Target, the AraC-type arabinose-binding/dimerisation domain-containing protein of Brevibacillus brevis: MPDVTFYRNEALPFLEAKQCTKSDLTYQKHFHEEYSIGSIDEGETSAWCDGTMHQVEAGRVISFPLYMLHACHPASLTVWRYKMLFIKQDWLKQLERRELEQLHIPFLLEGDKNQYCRHLIAGILTTPSGKHCA

Starting design, a 94-residue minibinder: NSDDETIVVLKLRRTRYVFEEDELPMPDDQIDMYIRQVQNLSKKEKKRVKKEMKKEAKKAIKKGIKALKKGAKEVTIPLPGDGENTVTLRRKKQ

The site centres on a target loop running from D24 to E34, with strand residues V4, F6, E16 and F86 and loop residue L69 nearby. The binder lays its second strand along this loop and brings its first helix alongside. All structures and outcomes here are computed, and none has been measured. Each mutant is built on, and compared with, the working design, meaning the best so far. Substitutions are always in the binder.

## Mutant 1

Loop residue R14 forms salt bridges with target E16 and E34. In strand 2, V18 rests against target F31 and L69, and F19 against target Q28. Helix residue R36 grazes target D3. Is the mutant with R14->A, V18->A, F19->D and R36->Q predicted to bind more tightly?

Prediction: No, binding is far weaker. No reliable complex emerges. Losing salt bridges and nonpolar surface together is a plausible cause, though the substitutions cannot be judged separately.

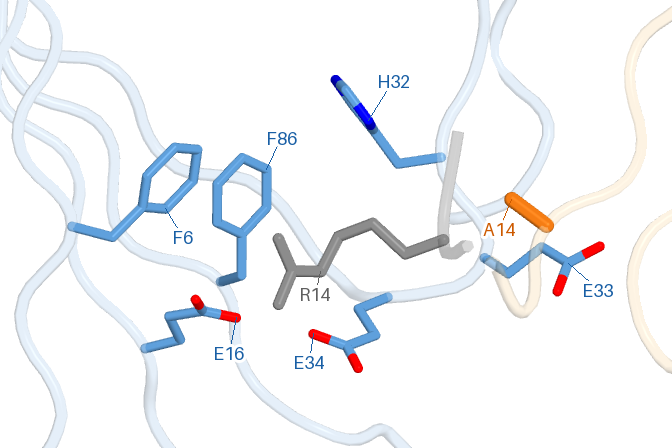
R14->A overlaid on the earlier pose near target E16, E34 and F86, with the old side chain gray, the new one orange and target residues blue. Each close-up shows one of several predicted models, with close polar atoms joined by dashes; the discussion ignores those that don't recur across predictions.

## Mutant 2

E20, in strand 2, pairs with target K29. What effect should E20->R have on complex formation?

Prediction: Complex formation is disfavoured. R20 finds no lasting partner, probably because it puts a positive charge where an acid complemented the lysine.

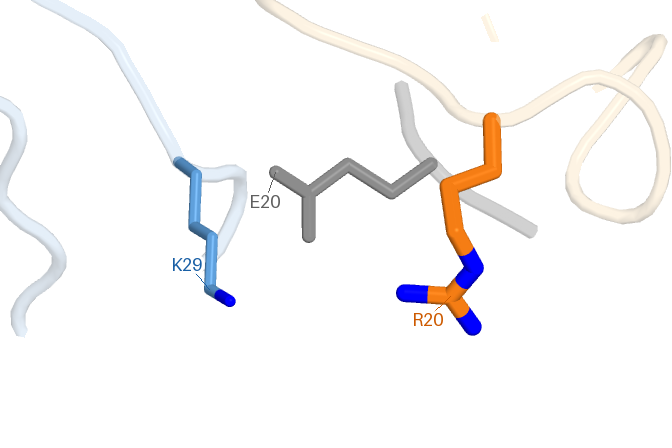
E20->R beside target K29.

## Mutant 3

K11 in strand 1 brushes target E33, Y17 in strand 2 lies against target Q28 and H30, and helix residue M33 meets target V4 and L25. Loop residue Q39 has no regular partner. Is the combination K11->N, Y17->H, M33->V and Q39->H an upgrade?

Prediction: No, a large downgrade. The binder cannot be placed with confidence. Smaller side chains at 17 and 33 may cover the target less well, but the cause is not isolated.

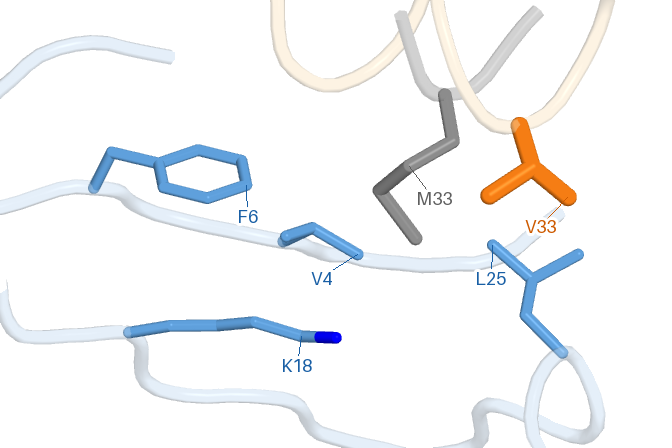
M33->V overlaid on the earlier pose near target V4, F6 and L25.

## Mutant 4

Besides pairing with target E16 and E34, R14 leans on target F86. True or false: R14->F strengthens predicted binding.

Prediction: False; binding gets much weaker. The model finds no convincing arrangement. A ring might suit target F86, but it cannot replace the charge pairing with the glutamates.

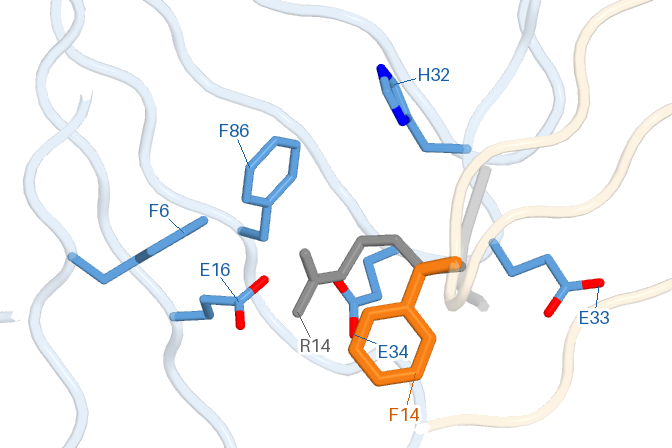
R14->F among target E16, E34 and F86.

## Mutant 5

R14 also makes a backbone hydrogen bond to target E33, next to its acidic partners. Is the R14->E mutant expected to bind more tightly than the working design?

Prediction: No, binding is far weaker. The placement becomes uncertain. Glutamate is likely repelled here, and since neutral phenylalanine also fares badly, the arginine itself appears to matter.

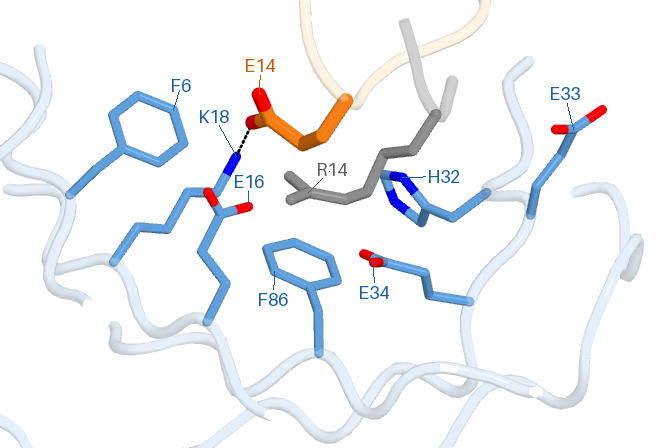
R14->E near target E16, E33 and E34.

## Mutant 6

R14 bridges target E16 and E34, while strand residue R16 lies against target F31 and pairs with target E33. In helix 1, D29 hydrogen-bonds to target Y27, and Q30 skims target Y27 and Q28. How should R14->N, R16->K, D29->A and Q30->K affect complex formation?

Prediction: Complex formation is strongly disfavoured. No dependable pose is found. Removing R14 could be enough to explain this, so little is learned about the other positions.

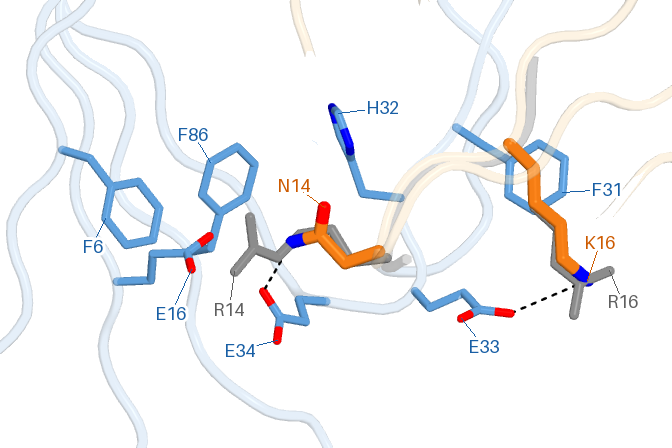
R14->N and R16->K near target E16, F31, E33 and E34.

## Mutant 7

Loop residue R13 pairs with target E16 but sits close to the like charge of target R8. V18 contacts target F31 and L69, F19 target Q28, and M33 target V4 and L25. Is the set R13->Q, V18->E, F19->D and M33->L an upgrade?

Prediction: No, a large downgrade. The complex is not confidently modelled. Adjacent acids on a formerly nonpolar stretch of strand 2 are a possible reason.

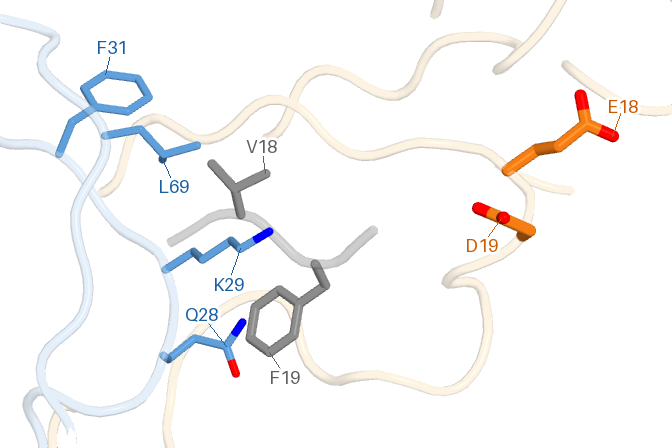
V18->E and F19->D overlaid on the earlier pose near target Q28, F31 and L69.

## Mutant 8

T15, in strand 2, nestles against target H30 and H32 and hydrogen-bonds to the latter. True or false: T15->L improves predicted binding.

Prediction: False; binding gets much weaker. No trustworthy pose remains. Leucine is bulkier, lacks the hydroxyl and favours strands less than threonine, any of which could matter.

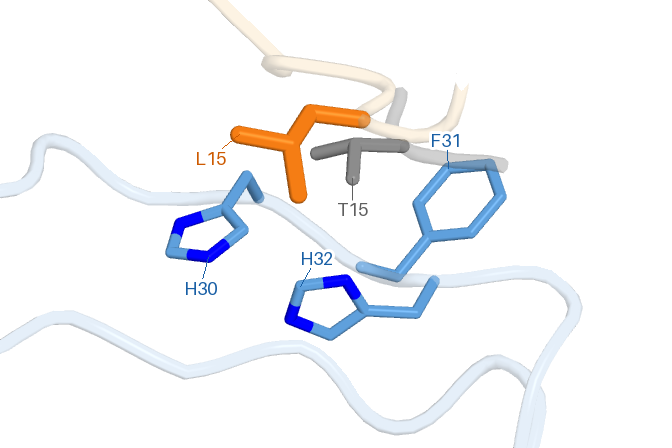
T15->L beside target H30 and H32.

## Mutant 9

R16 makes a backbone hydrogen bond with target F31, lies against target F31 and E33, and forms a salt bridge with the latter. Is the R16->L mutant predicted to bind more tightly?

Prediction: Yes, it binds more tightly. L16 keeps the backbone bond and the packing. Binder K11 takes over the salt bridge to target E33, and binder M33 trades target L25 for D24. A nonpolar side chain seems to suit the neighbouring F31 ring better than a charged one. R16->L joins the working design.

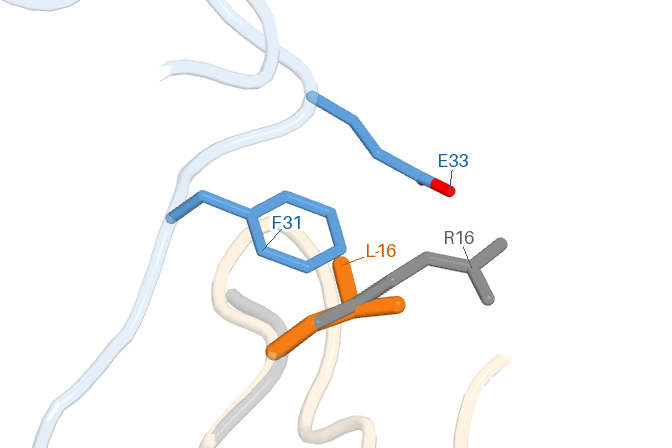
R16->L against target F31 and E33.

## Mutant 10

N40, in a loop after helix 1, makes no persistent contact with the target. What should N40->H do to complex formation?

Prediction: It leaves complex formation about the same. H40 is equally unengaged, which probably explains the indifference, although binder M33 regains target L25. The working design keeps N40.

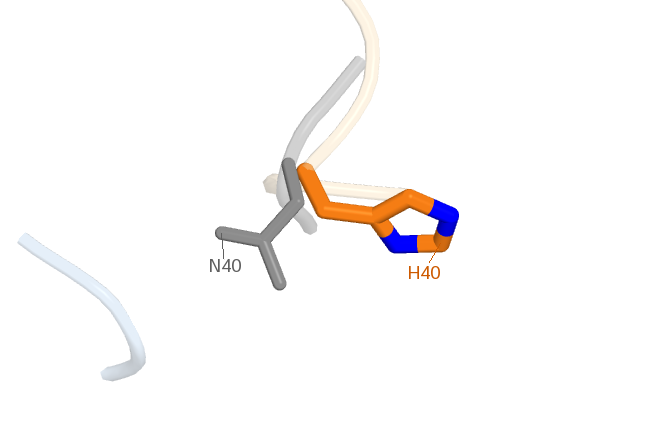
N40->H, with no target residue close enough to draw.

## Mutant 11

The ring of F19 rests against target Q28. Is F19->Y an upgrade?

Prediction: No, more of a sidegrade. Tyrosine makes the same contact, and its hydroxyl appears to add nothing. F19 stays.

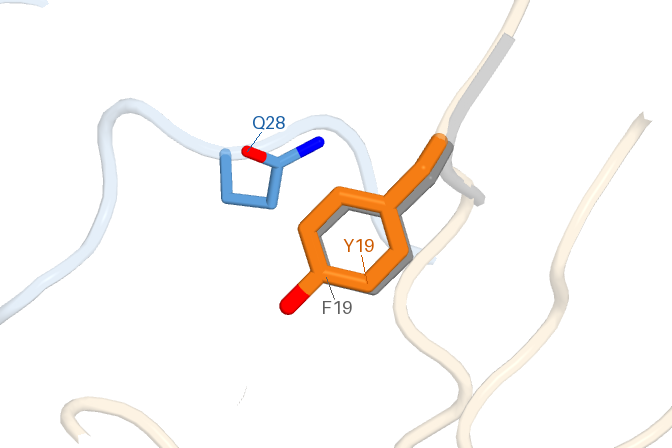
F19->Y beside target Q28.

## Mutant 12

V18 hydrogen-bonds through its backbone to target Q28 and K29, while its side chain meets target F31 and L69. True or false: V18->E strengthens predicted binding.

Prediction: False; binding gets weaker. E18 retains the backbone bonds but loses the packing with target F31 and L69. This greasy patch apparently needs a nonpolar partner.

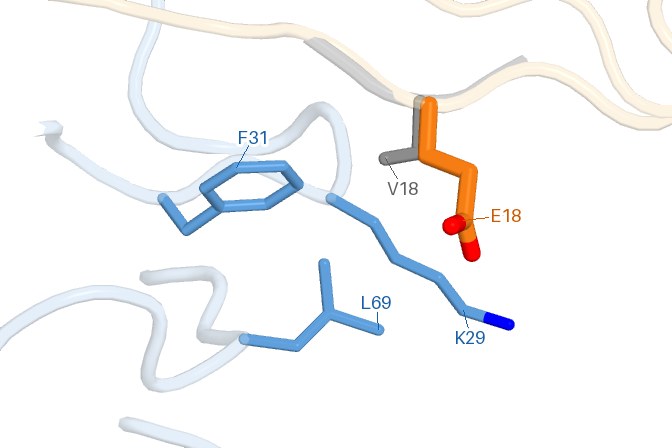
V18->E near target K29, F31 and L69.

## Mutant 13

R13 lies near both target E16 and target R8, and L16 covers target F31 and E33. On the helix, Q30 only grazes target Q28, and M33 touches target D24. Is the mutant with R13->G, L16->F, Q30->L and M33->S expected to bind more tightly?

Prediction: Yes, it binds more tightly. F16 keeps the contacts of leucine, L30 settles against target L25, Y27 and Q28, and S33 meets target L25. Binder D29 now also leans on target Y27. G13 leaves the interface, giving up both a salt bridge and a likely repulsion. Binder K11 loses its salt bridge, and binder R14 loses its backbone bond to target E33 and its packing with target E34.

Better nonpolar coverage may outweigh these losses, but no single substitution can be credited. All four enter the working design.

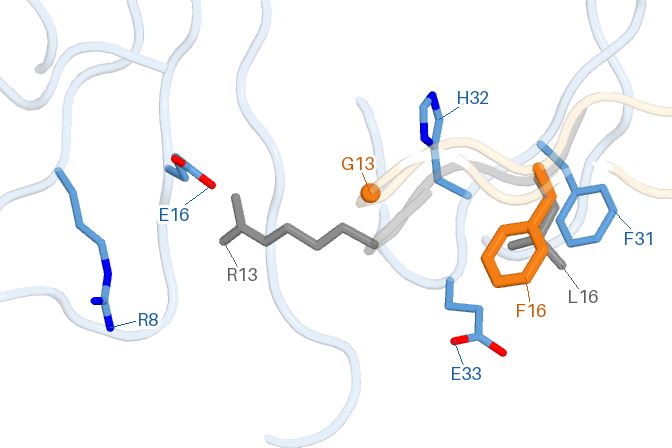
L16->F and R13->G near target R8, E16, F31 and E33.

## Mutant 14

In the new working design, T15 still sits against target H30 and H32. How should T15->L affect complex formation here?

Prediction: Complex formation is disfavoured. This time a pose holds, with L15 touching both histidines and reaching target L25. Binder Y17 gains a hydrogen bond to the target L25 backbone, and binder E23 pairs with target K29. However, binder D29 and L30 both lose target L25, suggesting that the larger side chain crowds the helix away. T15 stays.

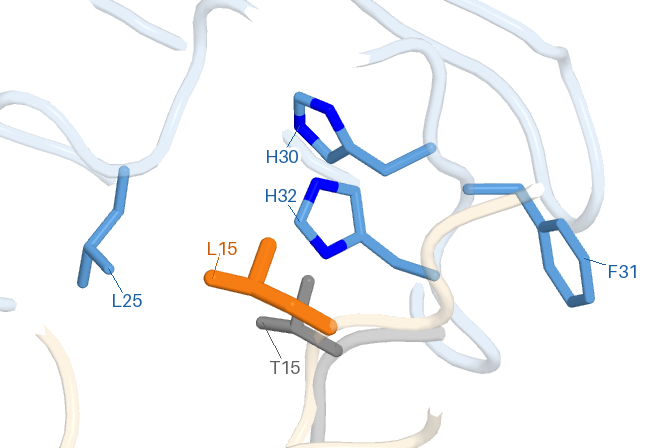
T15->L among target L25, H30 and H32.

## Mutant 15

Q39 now touches target C133 and A134 and hydrogen-bonds to the C133 backbone. Is Q39->E an upgrade?

Prediction: No, a sidegrade. E39 stays against target A134 and exchanges the C133 contacts for a salt bridge with target R8. The gain and loss seem to cancel, and Q39 is retained.

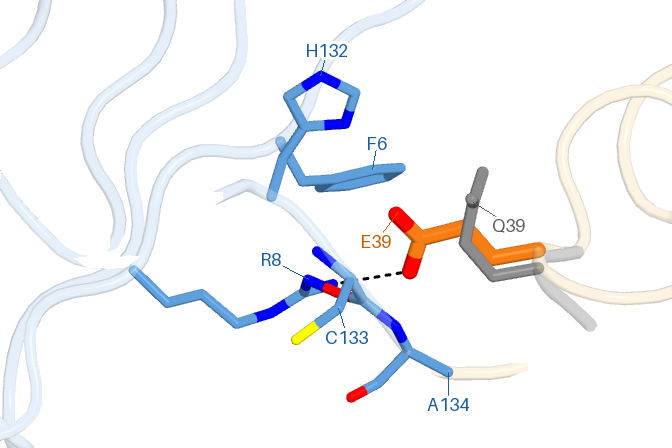
Q39->E near target R8, C133 and A134.

## Mutant 16

F16 covers target F31 and E33, F19 meets target Q28, D29 touches target L25 and Y27, and Q39 reaches target C133 and A134. True or false: F16->R, F19->Q, D29->F and Q39->I together improve predicted binding.

Prediction: False; binding gets much weaker. R16 restores its salt bridge with target E33, but Q19 and I39 disengage. F29 touches only target D24, and binder L30 loses target Y27. Binder Y17 picks up target L25, yet the scattered losses probably dominate.

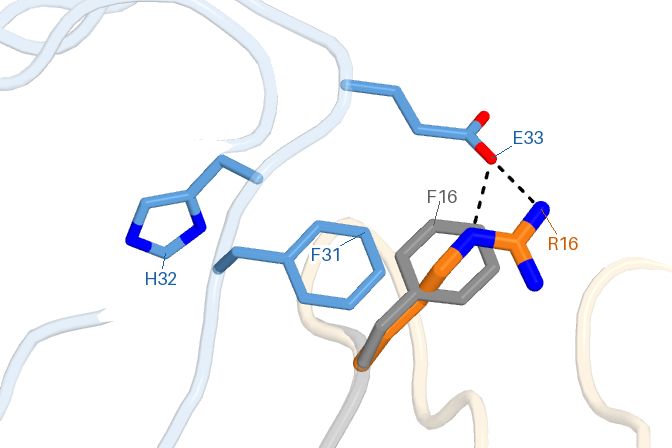
F16->R beside target F31 and E33.

## Mutant 17

E20 now only brushes target K29. L30 lies against target L25, Y27 and Q28, S33 touches target L25, and loop residue V38 has no regular partner. Is the mutant with E20->T, L30->R, S33->E and V38->M predicted to bind more tightly?

Prediction: No, binding is far weaker. T20 and M38 make no lasting contact. E33 of the binder still touches target L25, but R30 loses target Y27, and binder D29 loses its packing with target L25 and Y27. New charges beside this largely nonpolar patch may be responsible, though none is tested alone.

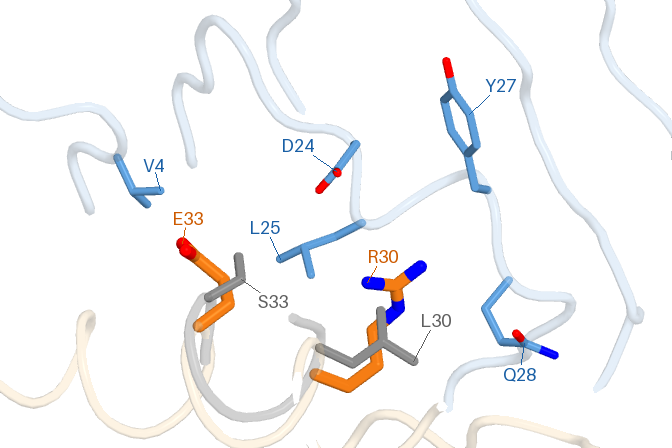
L30->R and S33->E near target L25, Y27 and Q28.

## Mutant 18

Y17 contacts target Q28 and H30, and V18 target F31 and L69. D29 hydrogen-bonds to target Y27, and Q39 to target C133. What should Y17->S, V18->E, D29->F and Q39->Y do to complex formation?

Prediction: Complex formation is strongly disfavoured. The model settles on no credible pose. V18->E is already harmful alone, and removing the Y17 ring and the D29 hydrogen bond may add to the damage.

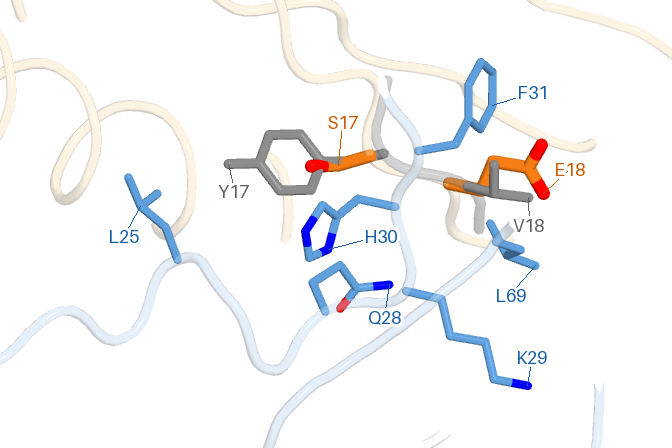
V18->E and Y17->S near target Q28, H30, F31 and L69.

## The final design

Mutant 13 is the best overall. It differs from the start by R13->G, R16->F, Q30->L and M33->S, and is predicted to bind far better, with a confidently modelled interface.

Final sequence: NSDDETIVVLKLGRTFYVFEEDELPMPDDLIDSYIRQVQNLSKKEKKRVKKEMKKEAKKAIKKGIKALKKGAKEVTIPLPGDGENTVTLRRKKQ

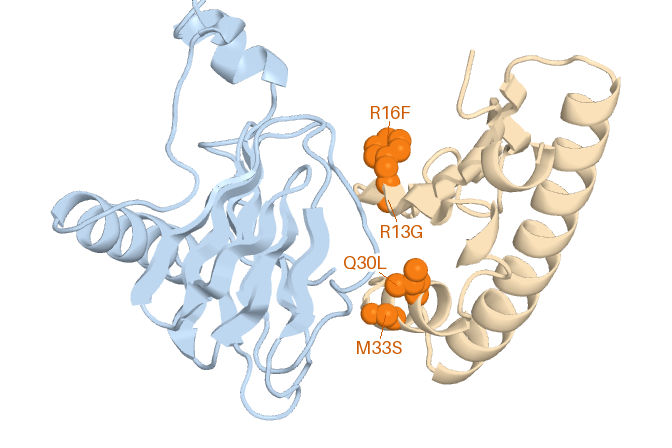
The final complex, with the target pale blue, the binder pale orange and the side chains that differ from the start as orange spheres.

## What the target wants

The predictions favour a binder strand that makes backbone hydrogen bonds with target K29 and F31, anchored by arginine at binder position 14 between target E16 and E34. Along that strand they favour a compact threonine at 15 beside target H30 and H32, leucine or phenylalanine at 16 against target F31, and valine at 18 against target F31 and L69. Either phenylalanine or tyrosine serves at 19. Tyrosine at 17 and an acid at 20 also look worth keeping, although Y17 is only ever changed in combination.

On the helix, the favoured arrangement has D29 hydrogen-bonded to target Y27, leucine at 30 across target L25, Y27 and Q28, and serine at 33, though the evidence comes from grouped substitutions. Positions 39 and 40 tolerate the single changes tried.

The predictions argue against replacing R14, enlarging T15 to leucine, putting an acid at 18 or placing a positive charge at 20, opposite target K29. They also caution against valuing every salt bridge, since the designs predicted to bind best do without those from binder positions 13 and 16.